# Side-chain substitutions in a nanobody against alpha-ribazole phosphatase

A tryptophan on a helix of alpha-ribazole phosphatase from Bacteroidota marked the site, lying where the CDR1 and CDR3 loops of the starting nanobody met the enzyme. All structures and outcomes described here were computed, and none was confirmed by experiment.

Target sequence: MEIYLIRHTTPRIEKGTCYGQADLELEETFKQEAGDVLSRITMSPDNLIYSSPLKRCYKLAEKIGSTIITDKRLMELNFGEWELKNWDAINKKELDKWMTDFVDEIVPGGESYTQLASRSISFLNEVMQKQDTNVIIVTHAGVIRALLSHILRIELKDSFQIKLTYGDVIKLKKEEGNLTVVSKLSIRE

Starting nanobody: DVQLVESGGGLVQPGGSLRLSCAASGFTGPFFMMGWFRQAPGKEREFIGSISTGRGNTFYAVSEKGRFTISRDNSKNTLYLQMNSLRPEDTAVYYCAANEQPFDSEYDYWGQGTLVTVSS

A model of the two together, with the target as the first chain:
Amino acid sequence: MEIYLIRHTTPRIEKGTCYGQADLELEETFKQEAGDVLSRITMSPDNLIYSSPLKRCYKLAEKIGSTIITDKRLMELNFGEWELKNWDAINKKELDKWMTDFVDEIVPGGESYTQLASRSISFLNEVMQKQDTNVIIVTHAGVIRALLSHILRIELKDSFQIKLTYGDVIKLKKEEGNLTVVSKLSIRE
Amino acid sequence: DVQLVESGGGLVQPGGSLRLSCAASGFTGPFFMMGWFRQAPGKEREFIGSISTGRGNTFYAVSEKGRFTISRDNSKNTLYLQMNSLRPEDTAVYYCAANEQPFDSEYDYWGQGTLVTVSS
């Protein structure tokens, strides 16, 4: 069983704007970026395709195949009350508190990184128990970092050592109930 | 307008040391991560290392482990790169960068760079 983890393509957003679950539009480069993603995956007719319901993931999943299963556990971090605010307009005390411990601090009206990791791992475990075919998962950077940290036994606070860019494709292999990362990762020490 | 200004570059002999500085000014929000990059002539820009602004966690490219140290001033607006045991291969323009988006690998702001020349 092989699993692809795919980060969505570049979203259309003003620099300096906080977003997570806000449903952003696609950037003009979408078709080119999607083509690059497709060139890096091996397709078969029996692949199952899972996607975050957010447009930047779902539209990429539509380029991969026609039958797509959405799951909200694949959505990016919920930034709650901070969504779509400029970072410099966010309450400084709230932001400083979160920046000191972003793993466990809950964004006001949102979630913590630990909560994101829990729902992401729950999704992955369910797929591994129920599926024996190849799986494609189109999701977000936070979800991919949490899953890779889980597989590689990296603590969440250190998950940023894993380099991840728009349209990255990461291949996993399941053997005897264990997941291994097949793709070469750029890991910062 | 946010500006990142690098300084401390120059000519140094092999085996020497340099400390680069990056001053951030005109910014109106926090930086989640700040980092150092370099670009040698005819090469692509490469990542050196980064530091989180909250906990101060550092991350380095594997190739730079042990020779380079990233730190940040407690006054919050200056990033440093301490480079030791310099080699001619370290000759490059060194760039400071910062991002404001958690989980993003895109750096929103870049300096104009400072030249480091290691003469053999």

Residues are numbered sequentially along each chain, without an antibody numbering scheme. Each round was compared with the reference, the best design up to that point.

## Round 1: F103L and S105Y

The binder's Phe103, in CDR3, lay against the target's Leu77, Tyr113, Ala141, Gly142 and Phe160, while Ser105 hydrogen-bonded to the target backbone at Leu164. With F103L and S105Y, predicted affinity diminished versus the reference. No reliable pose emerged, so contacts could not explain the loss or assign it to either substitution.

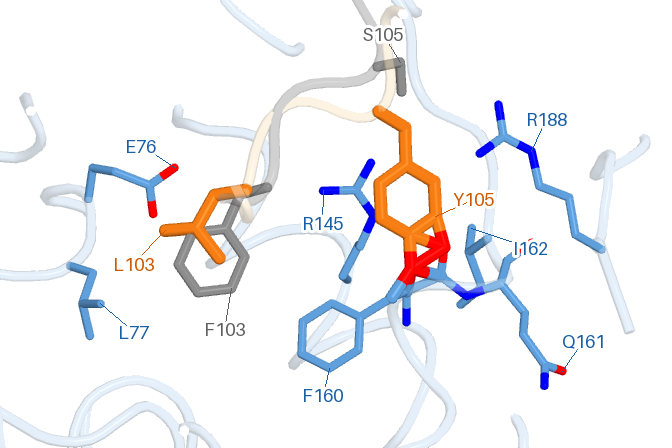
F103L and S105Y, with old side chains gray, new ones orange and target residues, including Leu77, Arg145 and Phe160, blue. Here and below, any dashes link polar atoms that lie close in one sampled model; the text counts only contacts that most of the models share.

## Round 2: Q101N, F103Y and D108E

The binder's Phe103 gained a hydroxyl. Its Gln101, which touched target Tyr19 and hydrogen-bonded to Trp87, was shortened, and its Asp108, against target Lys15, was lengthened. Under these substitutions, modelled binding was worse. Each was chemically conservative, yet together they left the complex too uncertain to interpret.

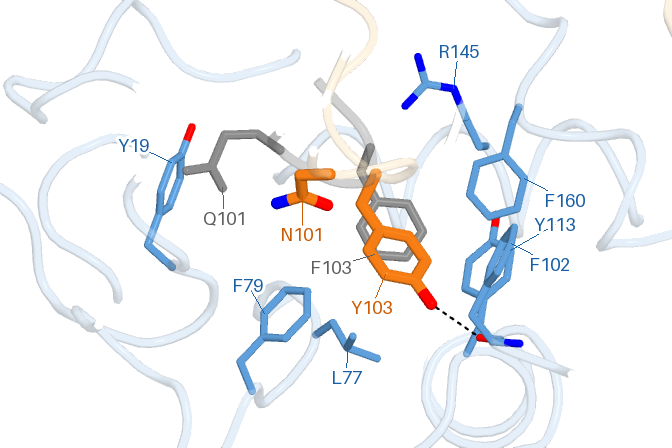
F103Y and Q101N near target Tyr19, Phe79, Tyr113 and Phe160.

## Round 3: F32M, F103E and E106M

The binder's Phe32, in CDR1, rested on target Trp98, Met99, Phe102 and Phe160, whereas its Glu106 had no steady partner. Following F32M, F103E and E106M, the complex was predicted to be less stable. No dependable pose was available, although putting a carboxylate in the largely nonpolar surroundings of binder position 103 was a plausible cost.

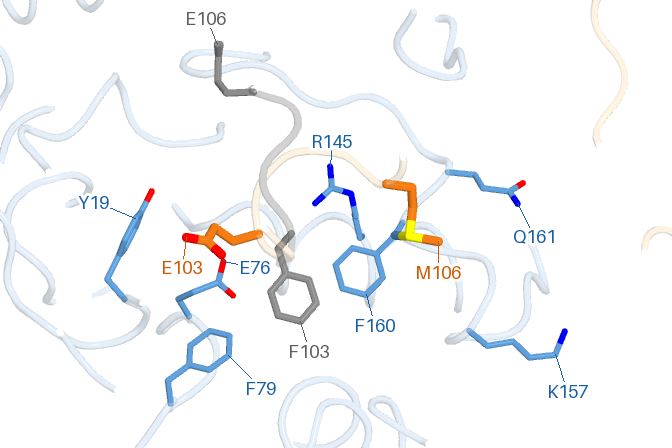
F103E and E106M with target Glu76, Phe79, Arg145 and Phe160.

## Round 4: F103Y

This time only the binder's Phe103, beside target Leu77 and Tyr113, was replaced. Predicted affinity was about retained, and the starting design remained the reference. The tyrosine kept much of the packing, reached target Phe79 and Trp98, and hydrogen-bonded to the backbone of target Phe102, which probably accommodated its hydroxyl. The loss in round 2 therefore seemed to require Q101N, D108E or both.

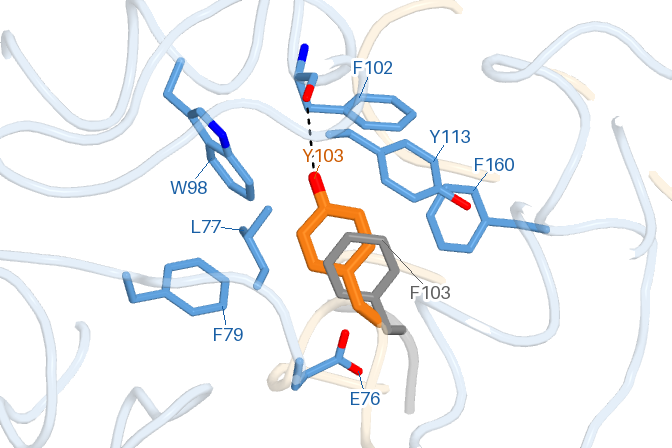
F103Y among target Leu77, Phe79, Trp98, Phe102, Tyr113 and Phe160.

## Round 5: G29S and E106P

The binder's Gly29, in CDR1, grazed target Asp88, and its Glu106 made no lasting contact. Under G29S and E106P, computed binding was worse, and the nanobody could not be placed reliably. Proline may have constrained CDR3 unfavorably, but its effect was not isolated.

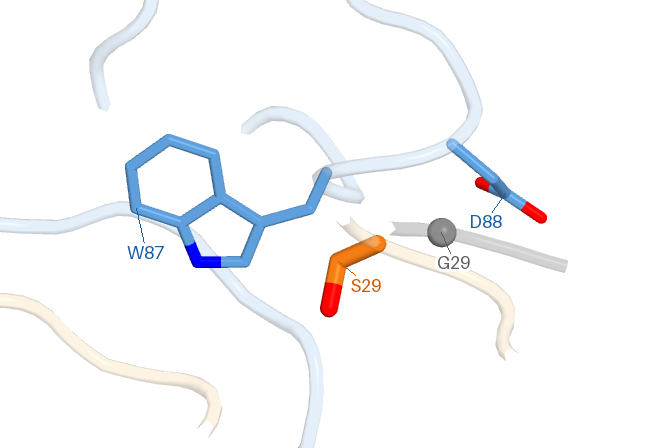
G29S beside target Trp87 and Asp88.

## Round 6: N57T and E100R

The binder's Asn57, in CDR2, brushed target Lys157 and Asp158, and the backbone of its Glu100, in CDR3, hydrogen-bonded to target Trp87. Following N57T and E100R, the complex was predicted to be far more stable, and this design became the reference.

Arg100 lay on target Trp87 and formed a salt bridge with Asp88, while Thr57 remained peripheral. Removing a negative charge near the target's aspartate was a likely benefit, although the two substitutions were not separated.

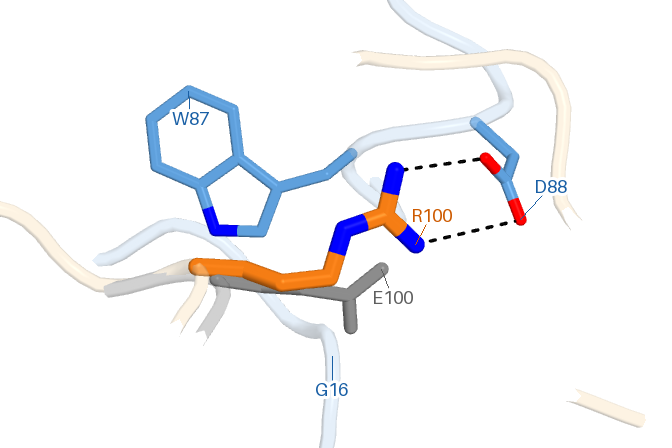
E100R with target Gly16, Trp87 and Asp88.

## Round 7: G29S, R55P and S105N

In the reference, the binder's Gly29 hydrogen-bonded through its backbone to target Asp88, Arg55 in CDR2 paired with target Asp101, and Ser105 hydrogen-bonded to target Arg145. With G29S, R55P and S105N, predicted affinity improved, and all three were carried forward.

Ser29 added hydrogen bonds to target Asp88 and the Trp87 backbone. Pro55 and Asn105 made only glancing contacts, but the binder's Thr53 and Gly54 now engaged target Met99. Better seating of CDR1 and CDR2 may have outweighed the lost polar contacts.

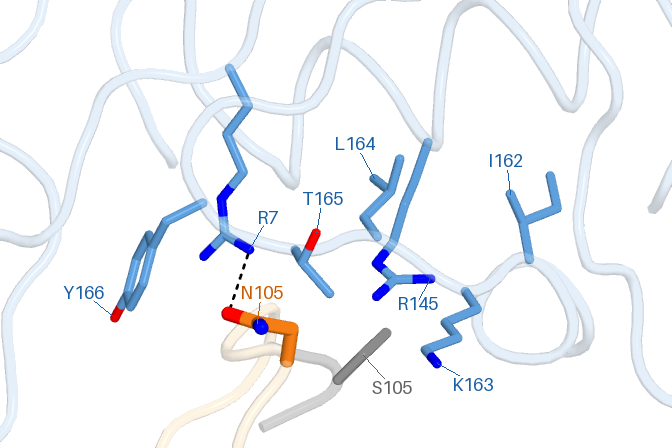
S105N near target Arg7, Arg145, Leu164 and Tyr166.

## Round 8: T28R

The binder's Thr28, in CDR1, hydrogen-bonded to target Asp88 through both backbone and side chain. Under T28R, modelled binding was essentially unaffected, and threonine stayed. Arginine kept the bonds involving either backbone but formed no salt bridge, suggesting that a positive charge near an acid was not enough to bring a gain.

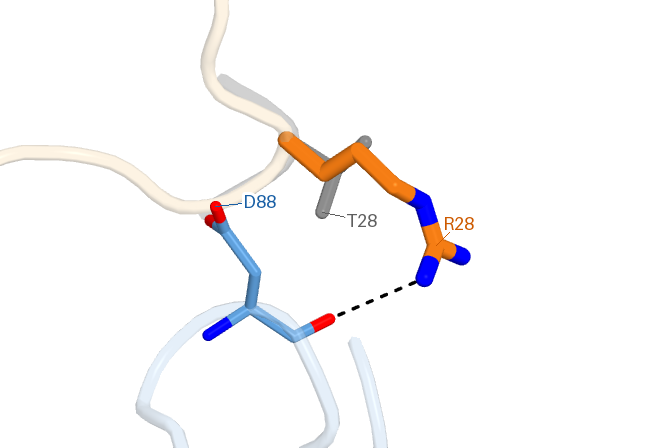
T28R beside target Asp88.

## Round 9: F32Y

A hydroxyl was added to the binder's Phe32, which sat among target Trp98, Met99, Phe102 and Phe160. Following F32Y, the complex was predicted to be far less stable. The ring lost Trp98, and the binder's neighboring Pro30 and Met33 also lost packing. This nonpolar cluster apparently offered the hydroxyl neither room nor a partner, in contrast to the site around binder position 103.

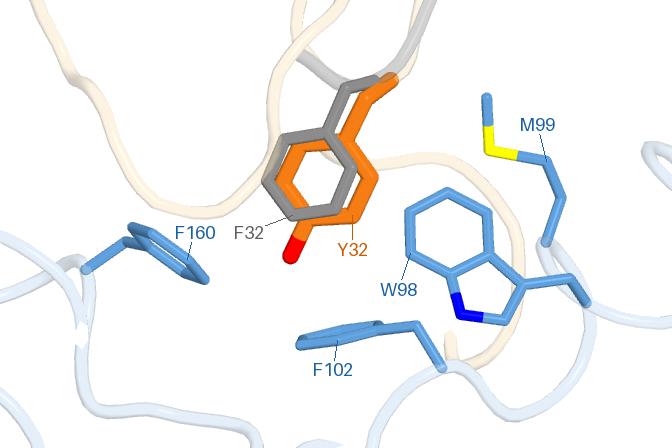
F32Y among target Trp98, Met99, Phe102 and Phe160.

## Round 10: F32V, R100F and D108E

These substitutions replaced the binder's Phe32 in that cluster, Arg100 against target Trp87 and Asp88, and Asp108 against target Lys15. Predicted affinity fell below that of the reference. Val32 no longer reached target Phe160, Phe100 kept target Trp87 without the salt bridge, and Glu108 preserved the old contacts. Incomplete filling of the cluster was one likely contributor.

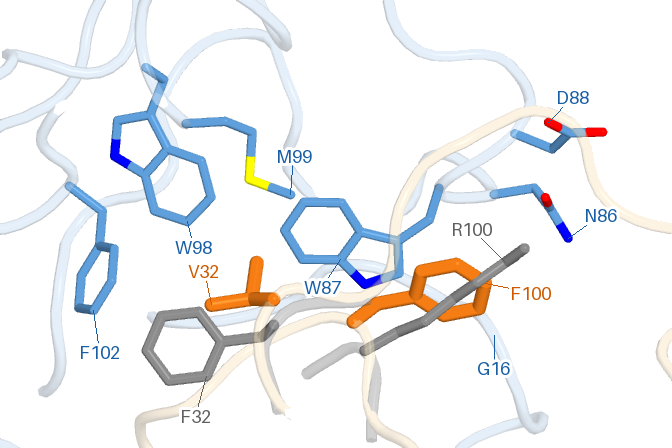
F32V and R100F with target Trp87, Asp88, Trp98, Met99 and Phe102.

## Round 11: M33L, P55Q and P102F

The binder's Met33 touched target Phe160, its Pro55 skimmed target Thr100, and its Pro102 nestled against target Phe79, Trp87 and Trp98. Under M33L, P55Q and P102F, computed binding was worse.

Leu33 made no steady contact, Gln55 stayed marginal, and the new phenylalanine left target Trp87 for target Phe102 and Phe160. The binder's Gly54 and Gln101 also lost hydrogen bonds, so the prolines may have been holding their loops in shape.

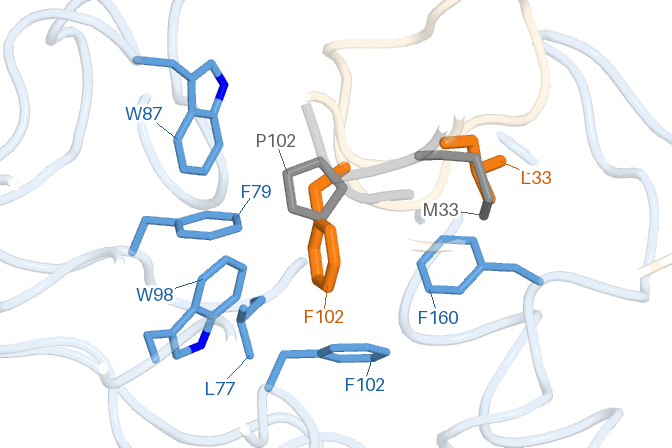
P102F and M33L near target Phe79, Trp87, Trp98 and Phe160.

## Round 12: S29D and D104S

The binder's Ser29 hydrogen-bonded to target Trp87 and Asp88, and its Asp104 to target Tyr166. Following S29D and D104S, the modelled complex was less stable. Asp29 gave up those bonds and brought a like charge close to target Asp88, while Ser104 scarcely reached target Arg7 and Tyr166. Either the repulsion or the missing bonds could have accounted for the decline.

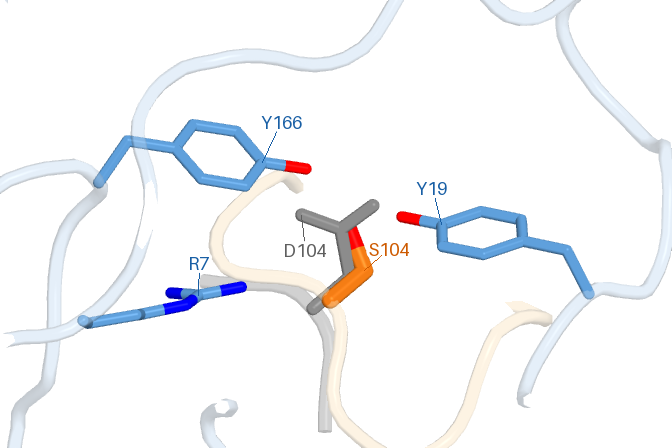
D104S with target Arg7, Tyr19 and Tyr166.

## Round 13: S52I

The binder's Ser52, in CDR2, had no persistent contact with the target. With S52I, predicted affinity improved, and the variant became the reference. Isoleucine packed against target Phe102 and Phe160, rings that the binder's Phe32 also touched. Covering more of this nonpolar surface probably outweighed the contacts lost by the binder's Ser29, Pro30 and Met33.

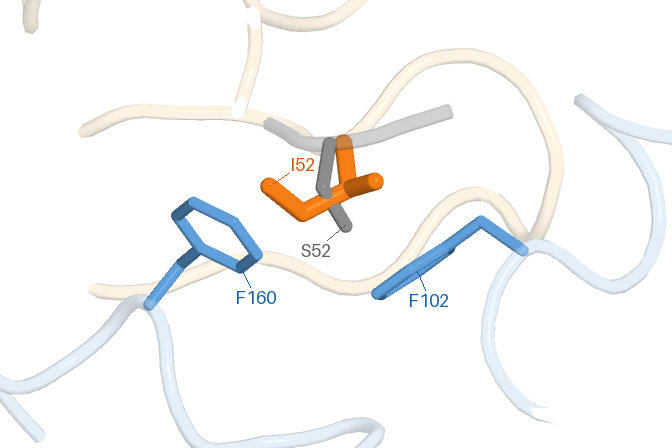
S52I beside target Phe102 and Phe160.

## Round 14: S29Y and R100W

Large aromatics replaced the binder's Ser29 and Arg100, both of which engaged target Trp87 and Asp88. Predicted binding was about the same, and neither was kept. Tyr29 extended along target Lys92, Leu95, Asp96 and Met99, while Trp100 covered target Gly16, Trp87 and Asp88 with no salt bridge. The broader contact brought no net advantage, perhaps because gains and losses cancelled.

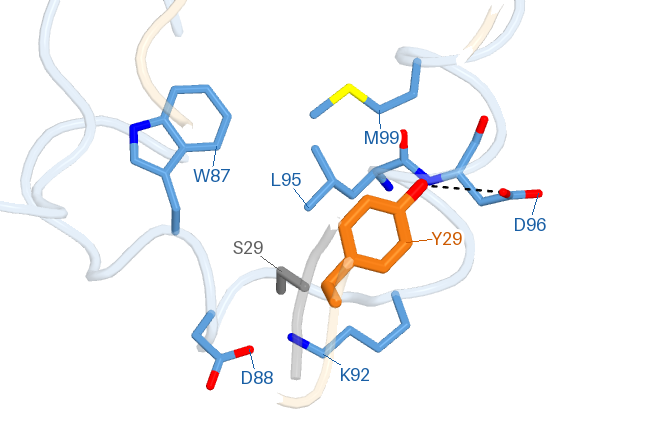
S29Y with target Asp88, Lys92, Leu95, Asp96 and Met99.

## Round 15: R100Q, E106Q and Y109L

The binder's Arg100 paired with target Asp88, its Glu106 by now paired with target Arg188, and its Tyr109 leaned on target Lys15. Following R100Q, E106Q and Y109L, the complex was predicted to be less stable. Both salt bridges and the tyrosine's contact disappeared, along with hydrogen bonds from binder Thr28 to target Asp88. The cost could not be traced to any one loss.

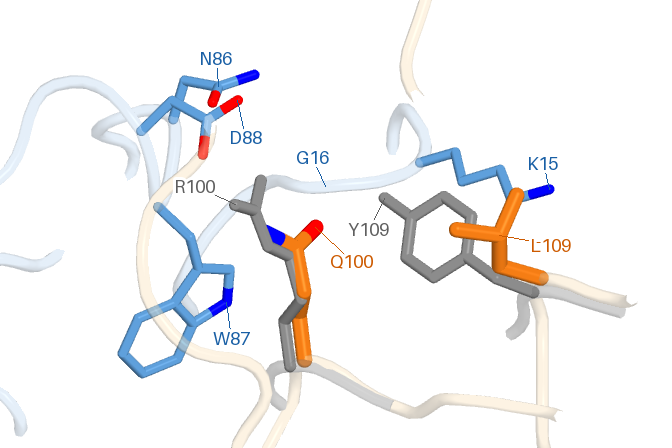
R100Q and Y109L near target Lys15, Trp87 and Asp88.

## Round 16: N105M

Methionine replaced the binder's Asn105, which rested on target Tyr166. Computed affinity stayed near that of the unchanged reference. Met105 found no steady partner, implying that the asparagine's contact had contributed little.

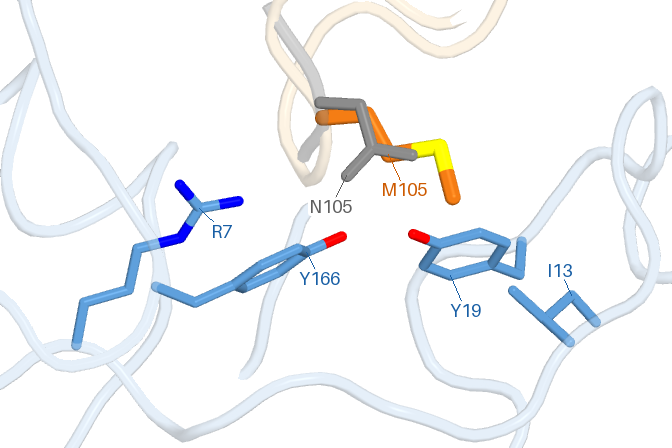
N105M with target Arg7, Ile13, Tyr19 and Tyr166.

## Round 17: R100S

The binder's Arg100, lying on target Trp87 and paired with Asp88, was cut back to serine. Under R100S, modelled binding was essentially unaffected, and the reference stood.

Ser100 still touched target Trp87, and the binder's Phe27 gained contact with target Trp87 and Asp88. The salt bridge thus appeared dispensable. The gain in round 6 may have owed more to removing glutamate, or to N57T, than to arginine itself.

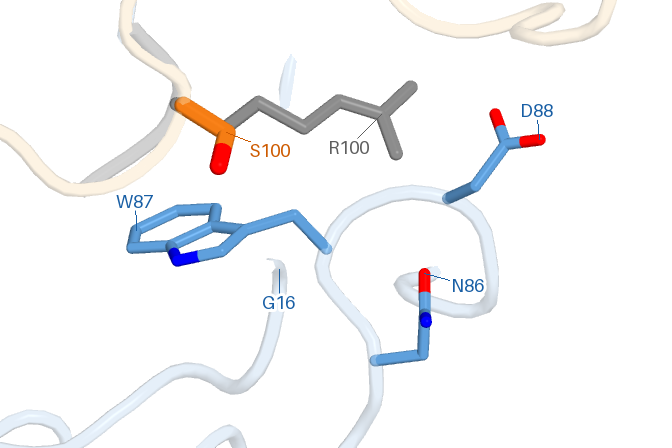
R100S with target Gly16, Asn86, Trp87 and Asp88.

## Round 18: F32L, G54R and R100N

The binder's Phe32 occupied the nonpolar cluster, its Gly54 lightly touched target Met99, and its Arg100 engaged target Trp87 and Asp88. Following F32L, G54R and R100N, the complex was predicted to be far less stable.

Leu32 lost target Phe102 and Phe160, and Asn100 lost the salt bridge, although Arg54 formed one with target Asp96. Since serine had been tolerated at position 100, the missing ring was a likelier cause, though replacing a flexible glycine may also have strained CDR2.

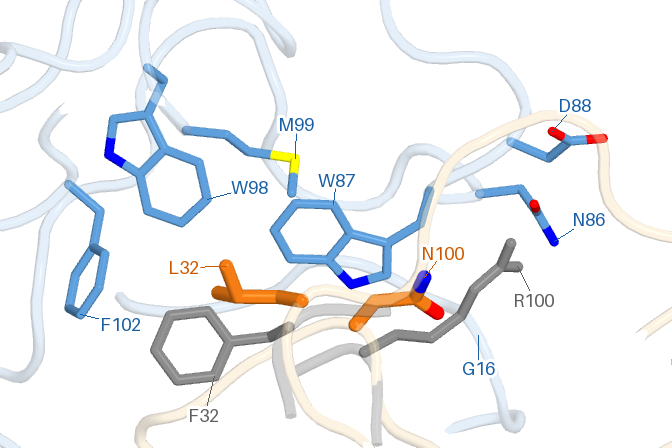
F32L and R100N with target Trp87, Asp88, Trp98, Met99 and Phe102.

## G29S, S52I, R55P, N57T, E100R and S105N together

The best design overall was that of round 13, which carried these six substitutions and was predicted to bind far better than the starting nanobody.

Final nanobody: DVQLVESGGGLVQPGGSLRLSCAASGFTSPFFMMGWFRQAPGKEREFIGSIITGPGTTFYAVSEKGRFTISRDNSKNTLYLQMNSLRPEDTAVYYCAANRQPFDNEYDYWGQGTLVTVSS

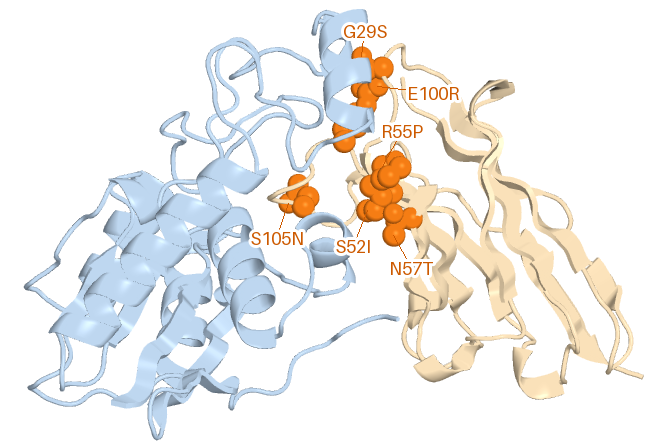
The final complex, with the target pale blue, the binder pale orange and side chains differing from the start as orange spheres.

The predictions favored a binder that covered the target's nonpolar surface around Trp98, Met99, Phe102 and Phe160, using phenylalanine at binder position 32 and isoleucine at 52. Nearby, they favored keeping proline at 102 and an aromatic ring at 103, either phenylalanine or tyrosine, although the evidence against other residues came from combined substitutions. Around this core, the preferred design hydrogen-bonded to target Asp88 through Thr28 and Ser29, and paired Asp104 with target Arg7 and Glu106 with target Arg188. Binder positions 28, 100 and 105 each tolerated a quite different side chain.

The clearest thing to avoid was a hydroxyl on the ring at binder position 32, and every variant with a nonaromatic residue there also ranked lower. More tentatively, the predictions favored keeping acidic side chains out of binder positions 29 and 100, near target Asp88, and out of the nonpolar site that held position 103.